# Side-chain replacements at a nanobody interface with a bacterial ubiquitin-like domain

A surface that mixes carboxylates with nonpolar side chains poses a chemical problem: a binder must cover the nonpolar groups without stripping the charges of water and leaving them unpaired. The site studied here, on a bacterial ubiquitin-like domain-containing protein, presented this mixture along a β-strand and a neighbouring helix.

Target sequence: MSQISVTLVRADTNQEFDVELPDDASIQELLPALVKELGLPLTGPDGNQVAYELSNKRTGREYKEADSLGSAGTKSGDVLLLTSTFVAGARA

Starting nanobody (VHH): QVQLQESGGGLVQAGGSLRLSCAASGRTDSIITMGWFRQAPGKEREFVTAISMRGGSTNYADSVKGRFTISRDNAKNTAYLQMNSLKPEDTAVYYCAGKVTIDGSLFIRLLYWGQGTQVTVSS

Structure prediction before any mutation:
């Protein structure tokens, strides 16, 4: 139940956020909470759903949904990149 | 979202006093800790002090113990930093910081920063 302090960067805007995250929670649990708090869009300009992905700048690793920050080797002080993409077939 | 606004910075002679305020707005009921960091030119931002908004416990950097006092007014969502016996080495931009819980069950916390206020202590 230890906390990791990281910098979260929204890749499309380069906005930076300082966050403390548990190292044992799954990305599937963490990512929706972060998206909600930061007010990030859930739909794109054409009405498609937006998917968010997280990667670690230092390791180059993209986190999988079942990963935890600890299992993926995340260190305090790491920079995590939050990238958006559109989900194919999500229409109005 | 939370916004933090510092006030009370300025120029003071060594041995003098200043009182900084940090007023929080927005989702202030989510703030669990308020505190102060400072950054002198060419140096990294360093921790100064913090106070729990829920329990009132305080923590101080060794360099300011006995000279600085943090307090809070929960009704105004404001933290105060009383700085006494100021030294030229206290010269820095002072940043208010607020730690917000965004999911208590996952212990996810976001750190919000104020814009900073300049404190200059002349010898």
């Amino acid at each position: 139940m230890s906390q990791i302090s990281v910098t979260l960067v929204r890749a499309d805007t380069n906005q930076e956020f300082d966050v403390e995250l548990p190292d044992d929670a799954s990305i599937q649990e963490l990512l929706p909470a972060l998206v909600k708090e930061l007010g990030l869009p859930l739909t794109g300009p054409d009405g498609n759903q937006v998917a968010y992905e997280l990667s670690n700048k230092r390791t180059g690793r993209e986190y999988k949904e079942a990963d935890s920050l600890g299992s993926a080797g995340t260190k305090s002080g790491d920079v995590l990149l939050l990238t958006s993409t559109f989900v194919a077939g999500a229409r109005a | 979202q939370v916004q933090l606004q510092e006030s009370g910075g300025g120029l003071v002679q060594a041995g003098g006093s200043l009182r900084l305020s940090c007023a929080a707005s927005g989702r202030t009921d989510s703030i669990i800790t308020m505190g102060w960091f400072r950054q002198a030119p060419g140096k990294e931002r360093e921790f100064v002090t913090a106070i729990s908004m829920r329990g009132g416990s305080t923590n101080y950097a060794d360099s300011v113990k006995g000279r600085f006092t943090i307090s809070r007014d929960n009704a105004k969502n404001t933290a105060y930093l009383q700085m006494n016996s100021l030294k030229p080495e206290d010269t820095a931009v002072y940043y208010c910081a607020g730690k917000v819980t965004i999911d208590g069950s996952l212990f996810i916390r976001l750190l919000y920063w104020g814009q900073g206020t300049q404190v200059t202590v002349s010898s």

None of these binders was made or assayed, and all structures and binding effects are predictions. Numbering runs sequentially along each chain, without an antibody scheme, and residues belong to the nanobody unless marked as the target's. Each mutant was derived from and compared with the baseline, the best design up to that point.

## CDR3 along the target strand and helix

The first mutant combined R27T in CDR1 with L110Y in CDR3. R27 had formed a salt bridge with target E37, and L110 had rested against target V19. Computed binding went down sharply, and the mutant could not be placed reliably on the target. The lost charge or the bulky ring might have been responsible, but the pair did not separate them.

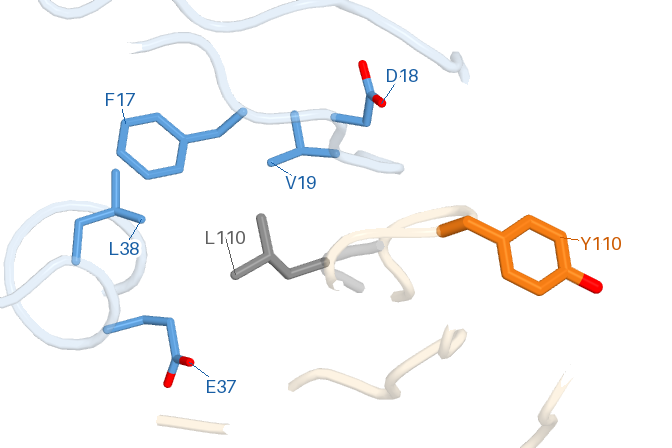
L110Y is overlaid on the baseline pose, with the old side chain gray, the new one orange and target F17, D18, V19, E37 and L38 blue. Throughout, dashed lines are the polar contacts of just the one model drawn; the text goes by what most predictions agree on, which may be fewer bonds.

L106W enlarged a leucine that lay against E29 of the target helix. The replacement was predicted to be deleterious. No dependable binding geometry emerged, possibly because the indole was too large for the space beside the helix.

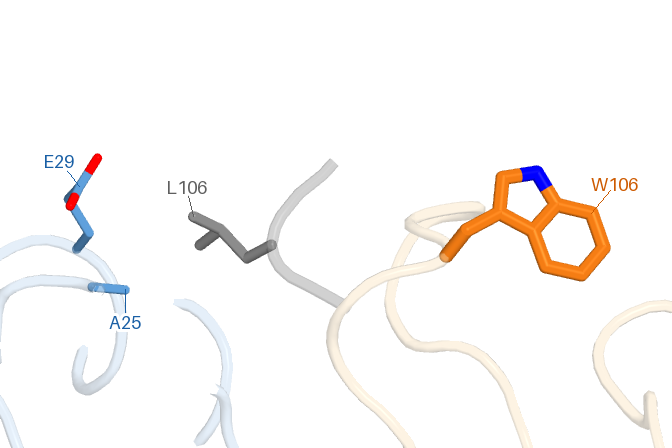
L106W is superimposed on the baseline pose near target A25 and E29.

R109T and L110V shortened adjacent residues, of which R109 had shared a backbone hydrogen bond with target E20 and L110 had touched target V19. Together they were predicted to be neutral, and the baseline was retained. T109 kept the backbone bond and added another hydrogen bond to target E20, while V110 still reached target V19. Both side chains are β-branched, which probably suited this strand-like pairing.

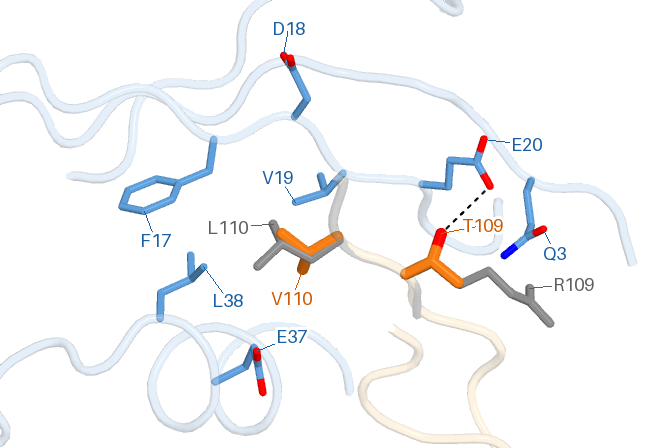
R109T and L110V are shown with target Q3, F17 to E20, E37 and L38.

F107P replaced a phenylalanine whose backbone was hydrogen-bonded to target Q3. It was predicted to strengthen binding and became the new baseline. P107 preserved that bond and met target P22, while neighbouring L106 gained contact with target A25 and L30. Proline restricts the backbone and may have held the loop in a shape that fitted the helix.

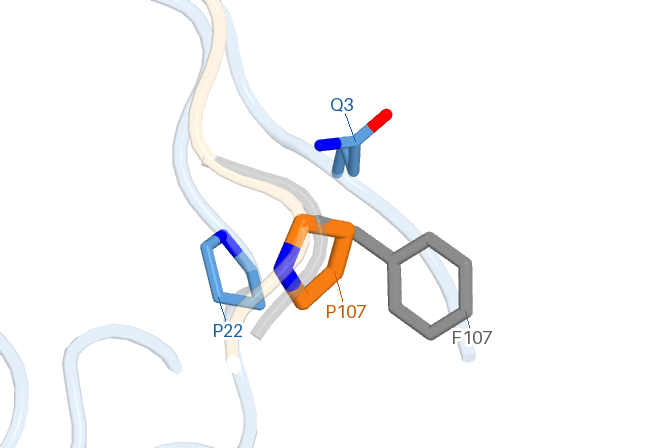
F107P is shown beside target Q3 and P22.

## Target E20 and the adjoining nonpolar patch

K99L and R109K altered two residues that formed salt bridges with target E20 in the new baseline. R109 also had hydrogen bonds to target Q3 and the target E20 backbone. Computed binding went down. K109 kept both interactions with target E20 but lost target Q3, L99 found no stable partner, and L106 left target A25. Removing a charge beside the glutamate was a plausible cause, although either replacement could have contributed.

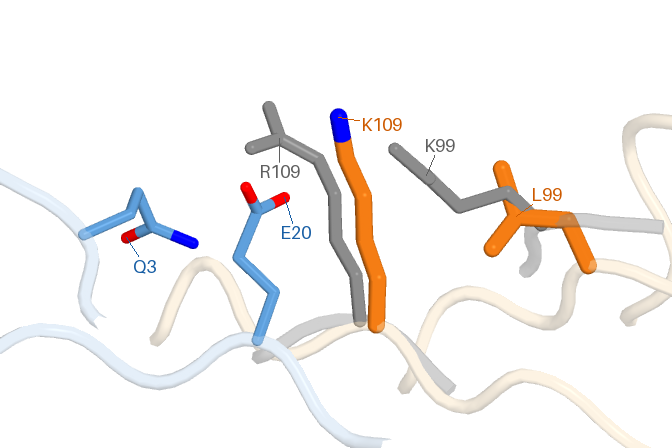
K99L and R109K appear with target Q3 and E20.

The next mutant carried I108L and L110K. I108 had nestled against target L21 and L30, and L110 against target V19, E37 and L38. The pair was predicted to be strongly deleterious, and no reliable complex was obtained. Altered branching at 108 or a poorly accommodated amine at 110 could have disturbed the packing.

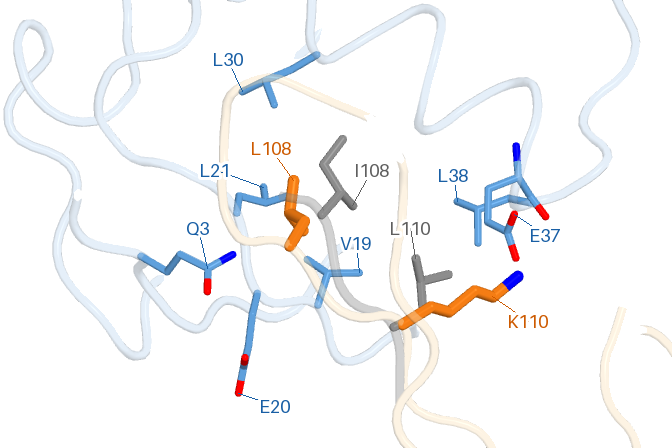
I108L and L110K are laid onto the baseline pose among target residues including V19, L21, L30, E37 and L38.

R109P was paired with Y112V. R109 had engaged target Q3 and both the backbone and carboxylate of target E20, while Y112 had hydrogen-bonded to target E37. Computed binding fell steeply, leaving the nanobody's placement uncertain. Proline lacks the amide hydrogen used in strand pairing and valine lacks tyrosine's hydroxyl, so either loss might have mattered.

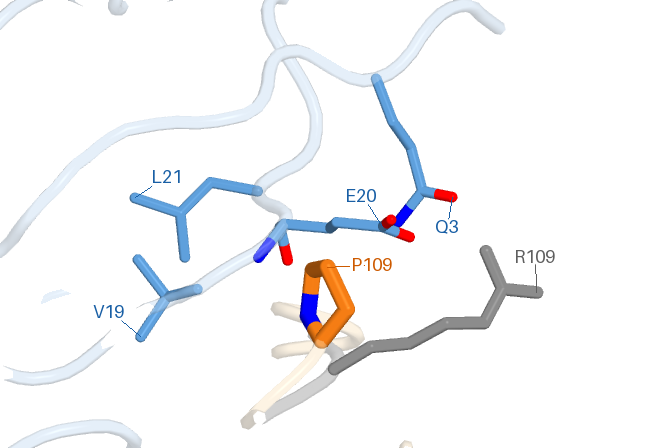
R109P is overlaid on the baseline pose beside target Q3, V19, E20 and L21.

## The helix face around target E37

D103N neutralized a CDR3 aspartate that had no persistent contact with the target. Computed binding was essentially unchanged, and the mutant was set aside. N103 also lacked a stable partner, suggesting that removing this negative charge achieved little by itself.

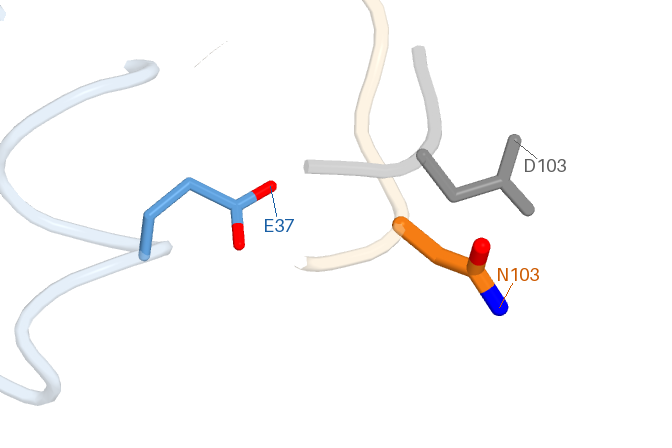
D103N is shown near target E37.

R27H replaced the CDR1 arginine that formed a salt bridge with target E37. It was predicted to be neutral and was not adopted. H27 made no lasting contact, and L106 no longer reached target A25. The salt bridge thus seemed dispensable, which cast suspicion on L110Y in the first mutant, although threonine at 27 was never examined alone.

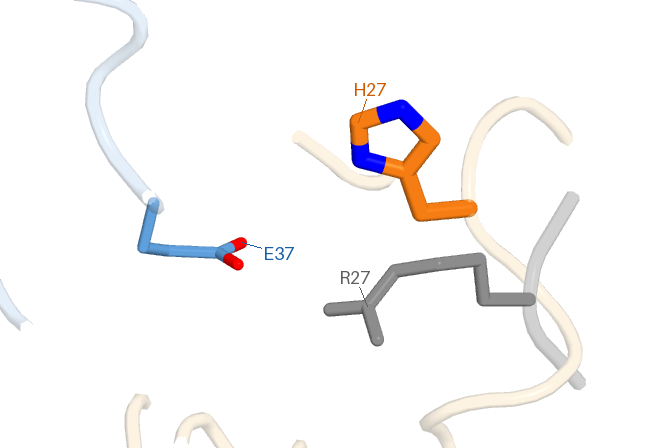
R27H appears with target E37.

L106K and Y112D introduced charges where L106 had lain against target A25, E29 and L30 and Y112 had hydrogen-bonded to target E37. The combination was predicted to weaken binding greatly and gave no well-defined complex. Lysine may have fitted the partly nonpolar patch poorly, and aspartate may have been repelled by the glutamate.

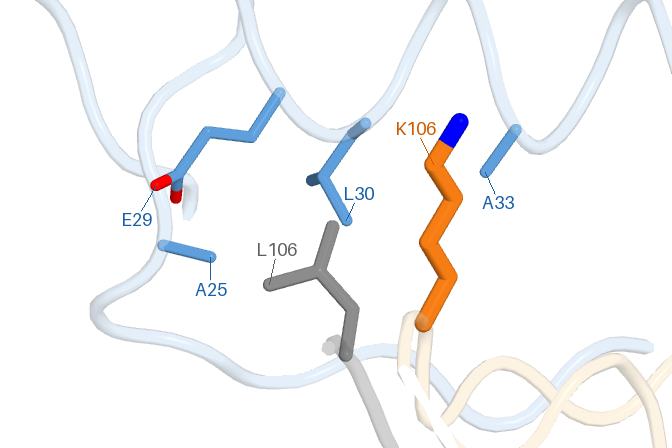
L106K is shown with target A25, E29, L30 and A33.

I102L shifted the branch point of a CDR3 side chain that leaned on target E37. The predicted effect was neutral, so isoleucine stayed. L102 touched target A33 as well as E37, but the two isomers apparently covered the helix about equally well.

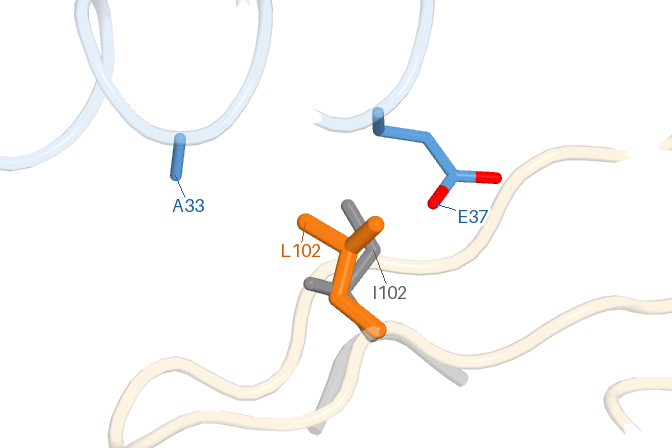
I102L is shown against target A33 and E37.

## The strand from target F17 to L21 and its surroundings

I108V and L110P changed the residues that contacted target L21 and L30, and target V19, E37 and L38, respectively. Computed binding went down markedly, and no trustworthy arrangement was found. Valine may have underfilled the space at 108, or proline may have distorted the segment where R109 and L111 paired with the target backbone.

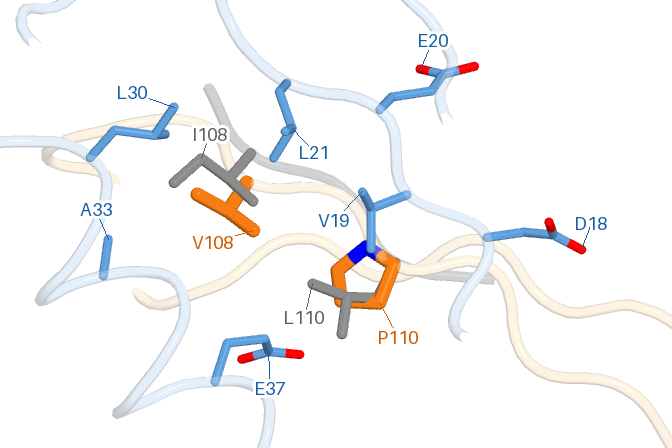
I108V and L110P are superimposed on the baseline pose with target D18 to L21, L30, A33 and E37.

K99L was then made alone, replacing the lysine that formed a salt bridge with target E20. It was predicted to be deleterious. L99 had no consistent contact, and new packing between P107 and target Q3 evidently did not compensate. This supported a role for positive charge at 99 and could account for the earlier result with K99L and R109K.

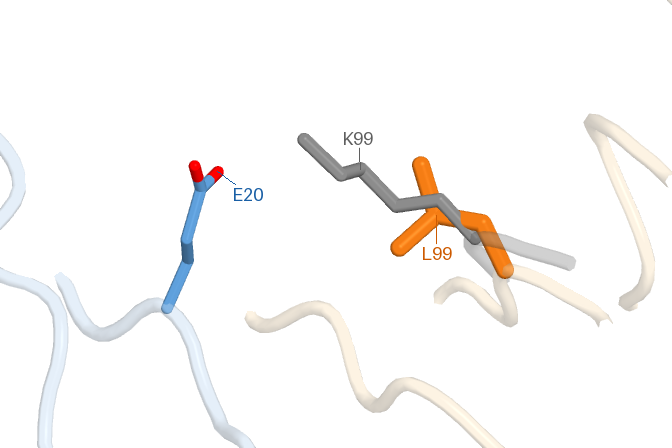
K99L is shown beside target E20.

Another mutant combined D103N with L110R. D103 had lacked a stable partner, whereas L110 had touched target V19, E37 and L38. Computed binding went up substantially, and both replacements entered the baseline. R110 lay against target F17 and V19, and N103 now touched and hydrogen-bonded to target E37, although L106 lost target A25 and P107 lost target P22. Because D103N alone had been neutral, the gain appeared to require arginine, perhaps in cooperation with N103. R110 formed no salt bridge, but its long chain and flat guanidinium may have covered the strand while bringing positive charge to an acidic surface.

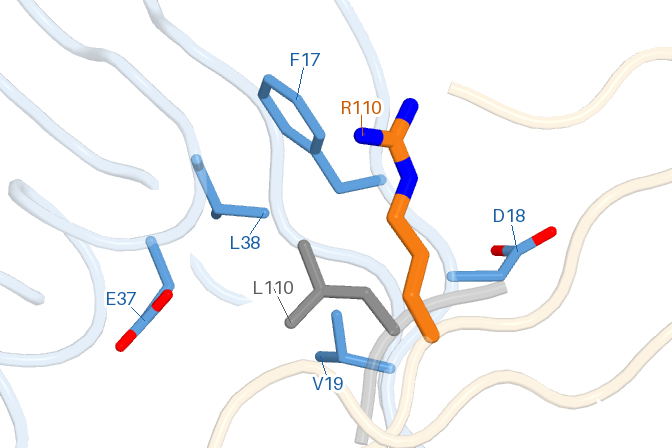
L110R is shown with target F17, D18, V19, E37 and L38.

R110N shortened the side chain that now covered target F17 and V19. It was predicted to be strongly deleterious. N110 only grazed the target, and N103 lost its hydrogen bond to target E37. Added contacts of P107 with target P22 and I108 with target E37 did not offset this. Asparagine probably offered neither the reach of arginine nor the nonpolar surface of leucine or valine.

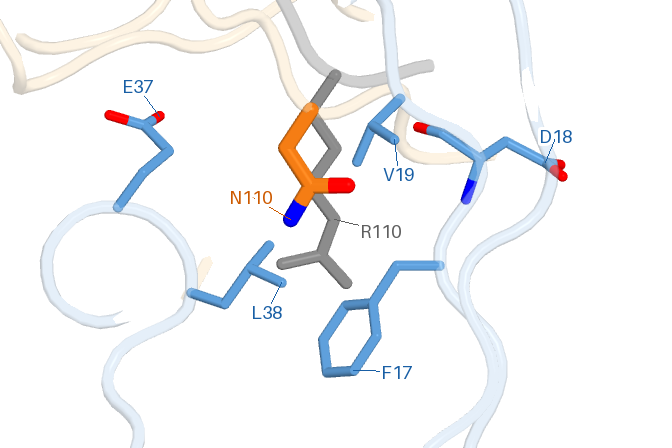
R110N appears among target F17, D18, V19, E37 and L38.

N103L replaced the amide that touched and hydrogen-bonded to target E37. The mutant was predicted to bind more weakly. L103 scarcely reached the glutamate, although L106 regained target A25 and P107 regained target P22. Leucine's side chain cannot donate a hydrogen bond, so the result suggested that this bond was useful once R110 was present.

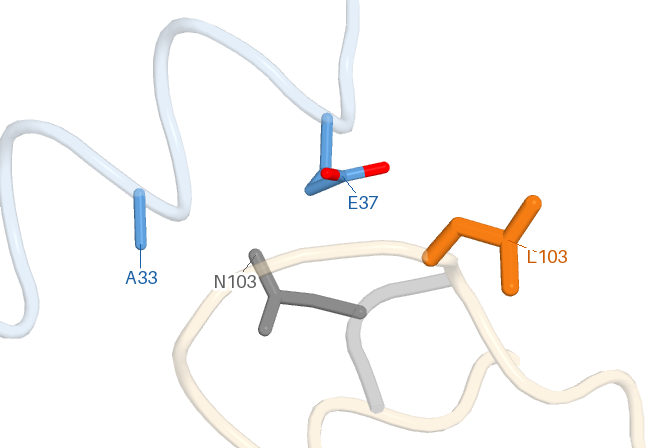
N103L is shown near target A33 and E37.

I32L in CDR1 was combined with K99R. I32 had made no sustained contact, while K99 had rested on target E20 and formed a salt bridge with it. The pair was predicted to be beneficial and was carried forward. R99 kept both interactions, and L32 remained without a stable partner. L106 gained target P22, and R109 exchanged its salt bridge with target E20 for packing against it. Arginine may have engaged the carboxylate better, or L32 may have adjusted the loops indirectly; the contacts did not settle the cause.

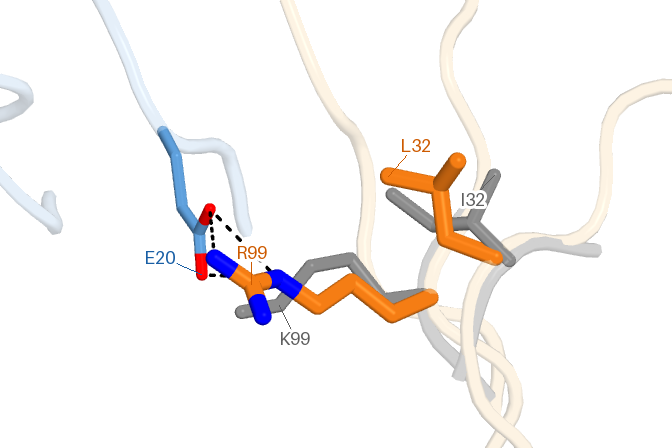
I32L and K99R are shown with target E20.

## The interface as a whole

The best design carried I32L, K99R, D103N, F107P and L110R. Its interface was modelled with confidence, and it was predicted to bind far better than the starting nanobody.

Final sequence: QVQLQESGGGLVQAGGSLRLSCAASGRTDSILTMGWFRQAPGKEREFVTAISMRGGSTNYADSVKGRFTISRDNAKNTAYLQMNSLKPEDTAVYYCAGRVTINGSLPIRRLYWGQGTQVTVSS

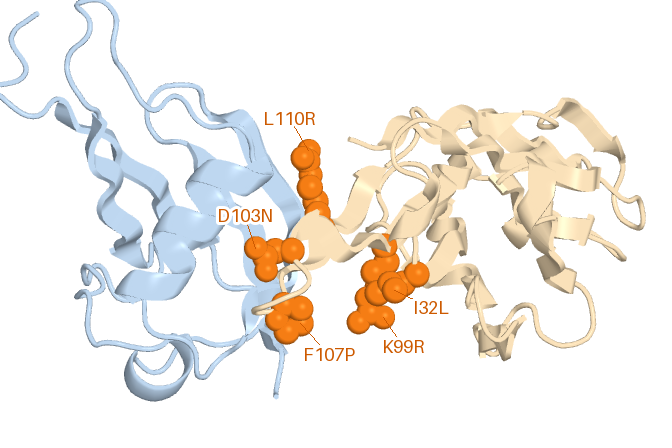
The final complex is shown with the target pale blue, the nanobody pale orange and the side chains that differ from the start as orange spheres.

The predictions favored a CDR3 paired with the target strand, through backbone bonds from positions 109 and 111 to target E20 and D18, with framework W113 also bonding to target D18. Aliphatic side chains at 102, 106 and 108 covered the helix, and proline was preferred to phenylalanine at 107. The best combination placed arginine at 110 over target F17 and V19, a hydrogen-bonding amide at 103 beside target E37, and a positive residue at 99 against target E20.

The predictions argued against tryptophan at 106, asparagine at 110 and leucine at 99 or 103. Proline at 109 or 110, reshaping of I108, lysine at 106 or 110, tyrosine at 110 and replacement of Y112 also appeared in disfavored mutants, but only alongside other replacements, so their individual costs remained uncertain.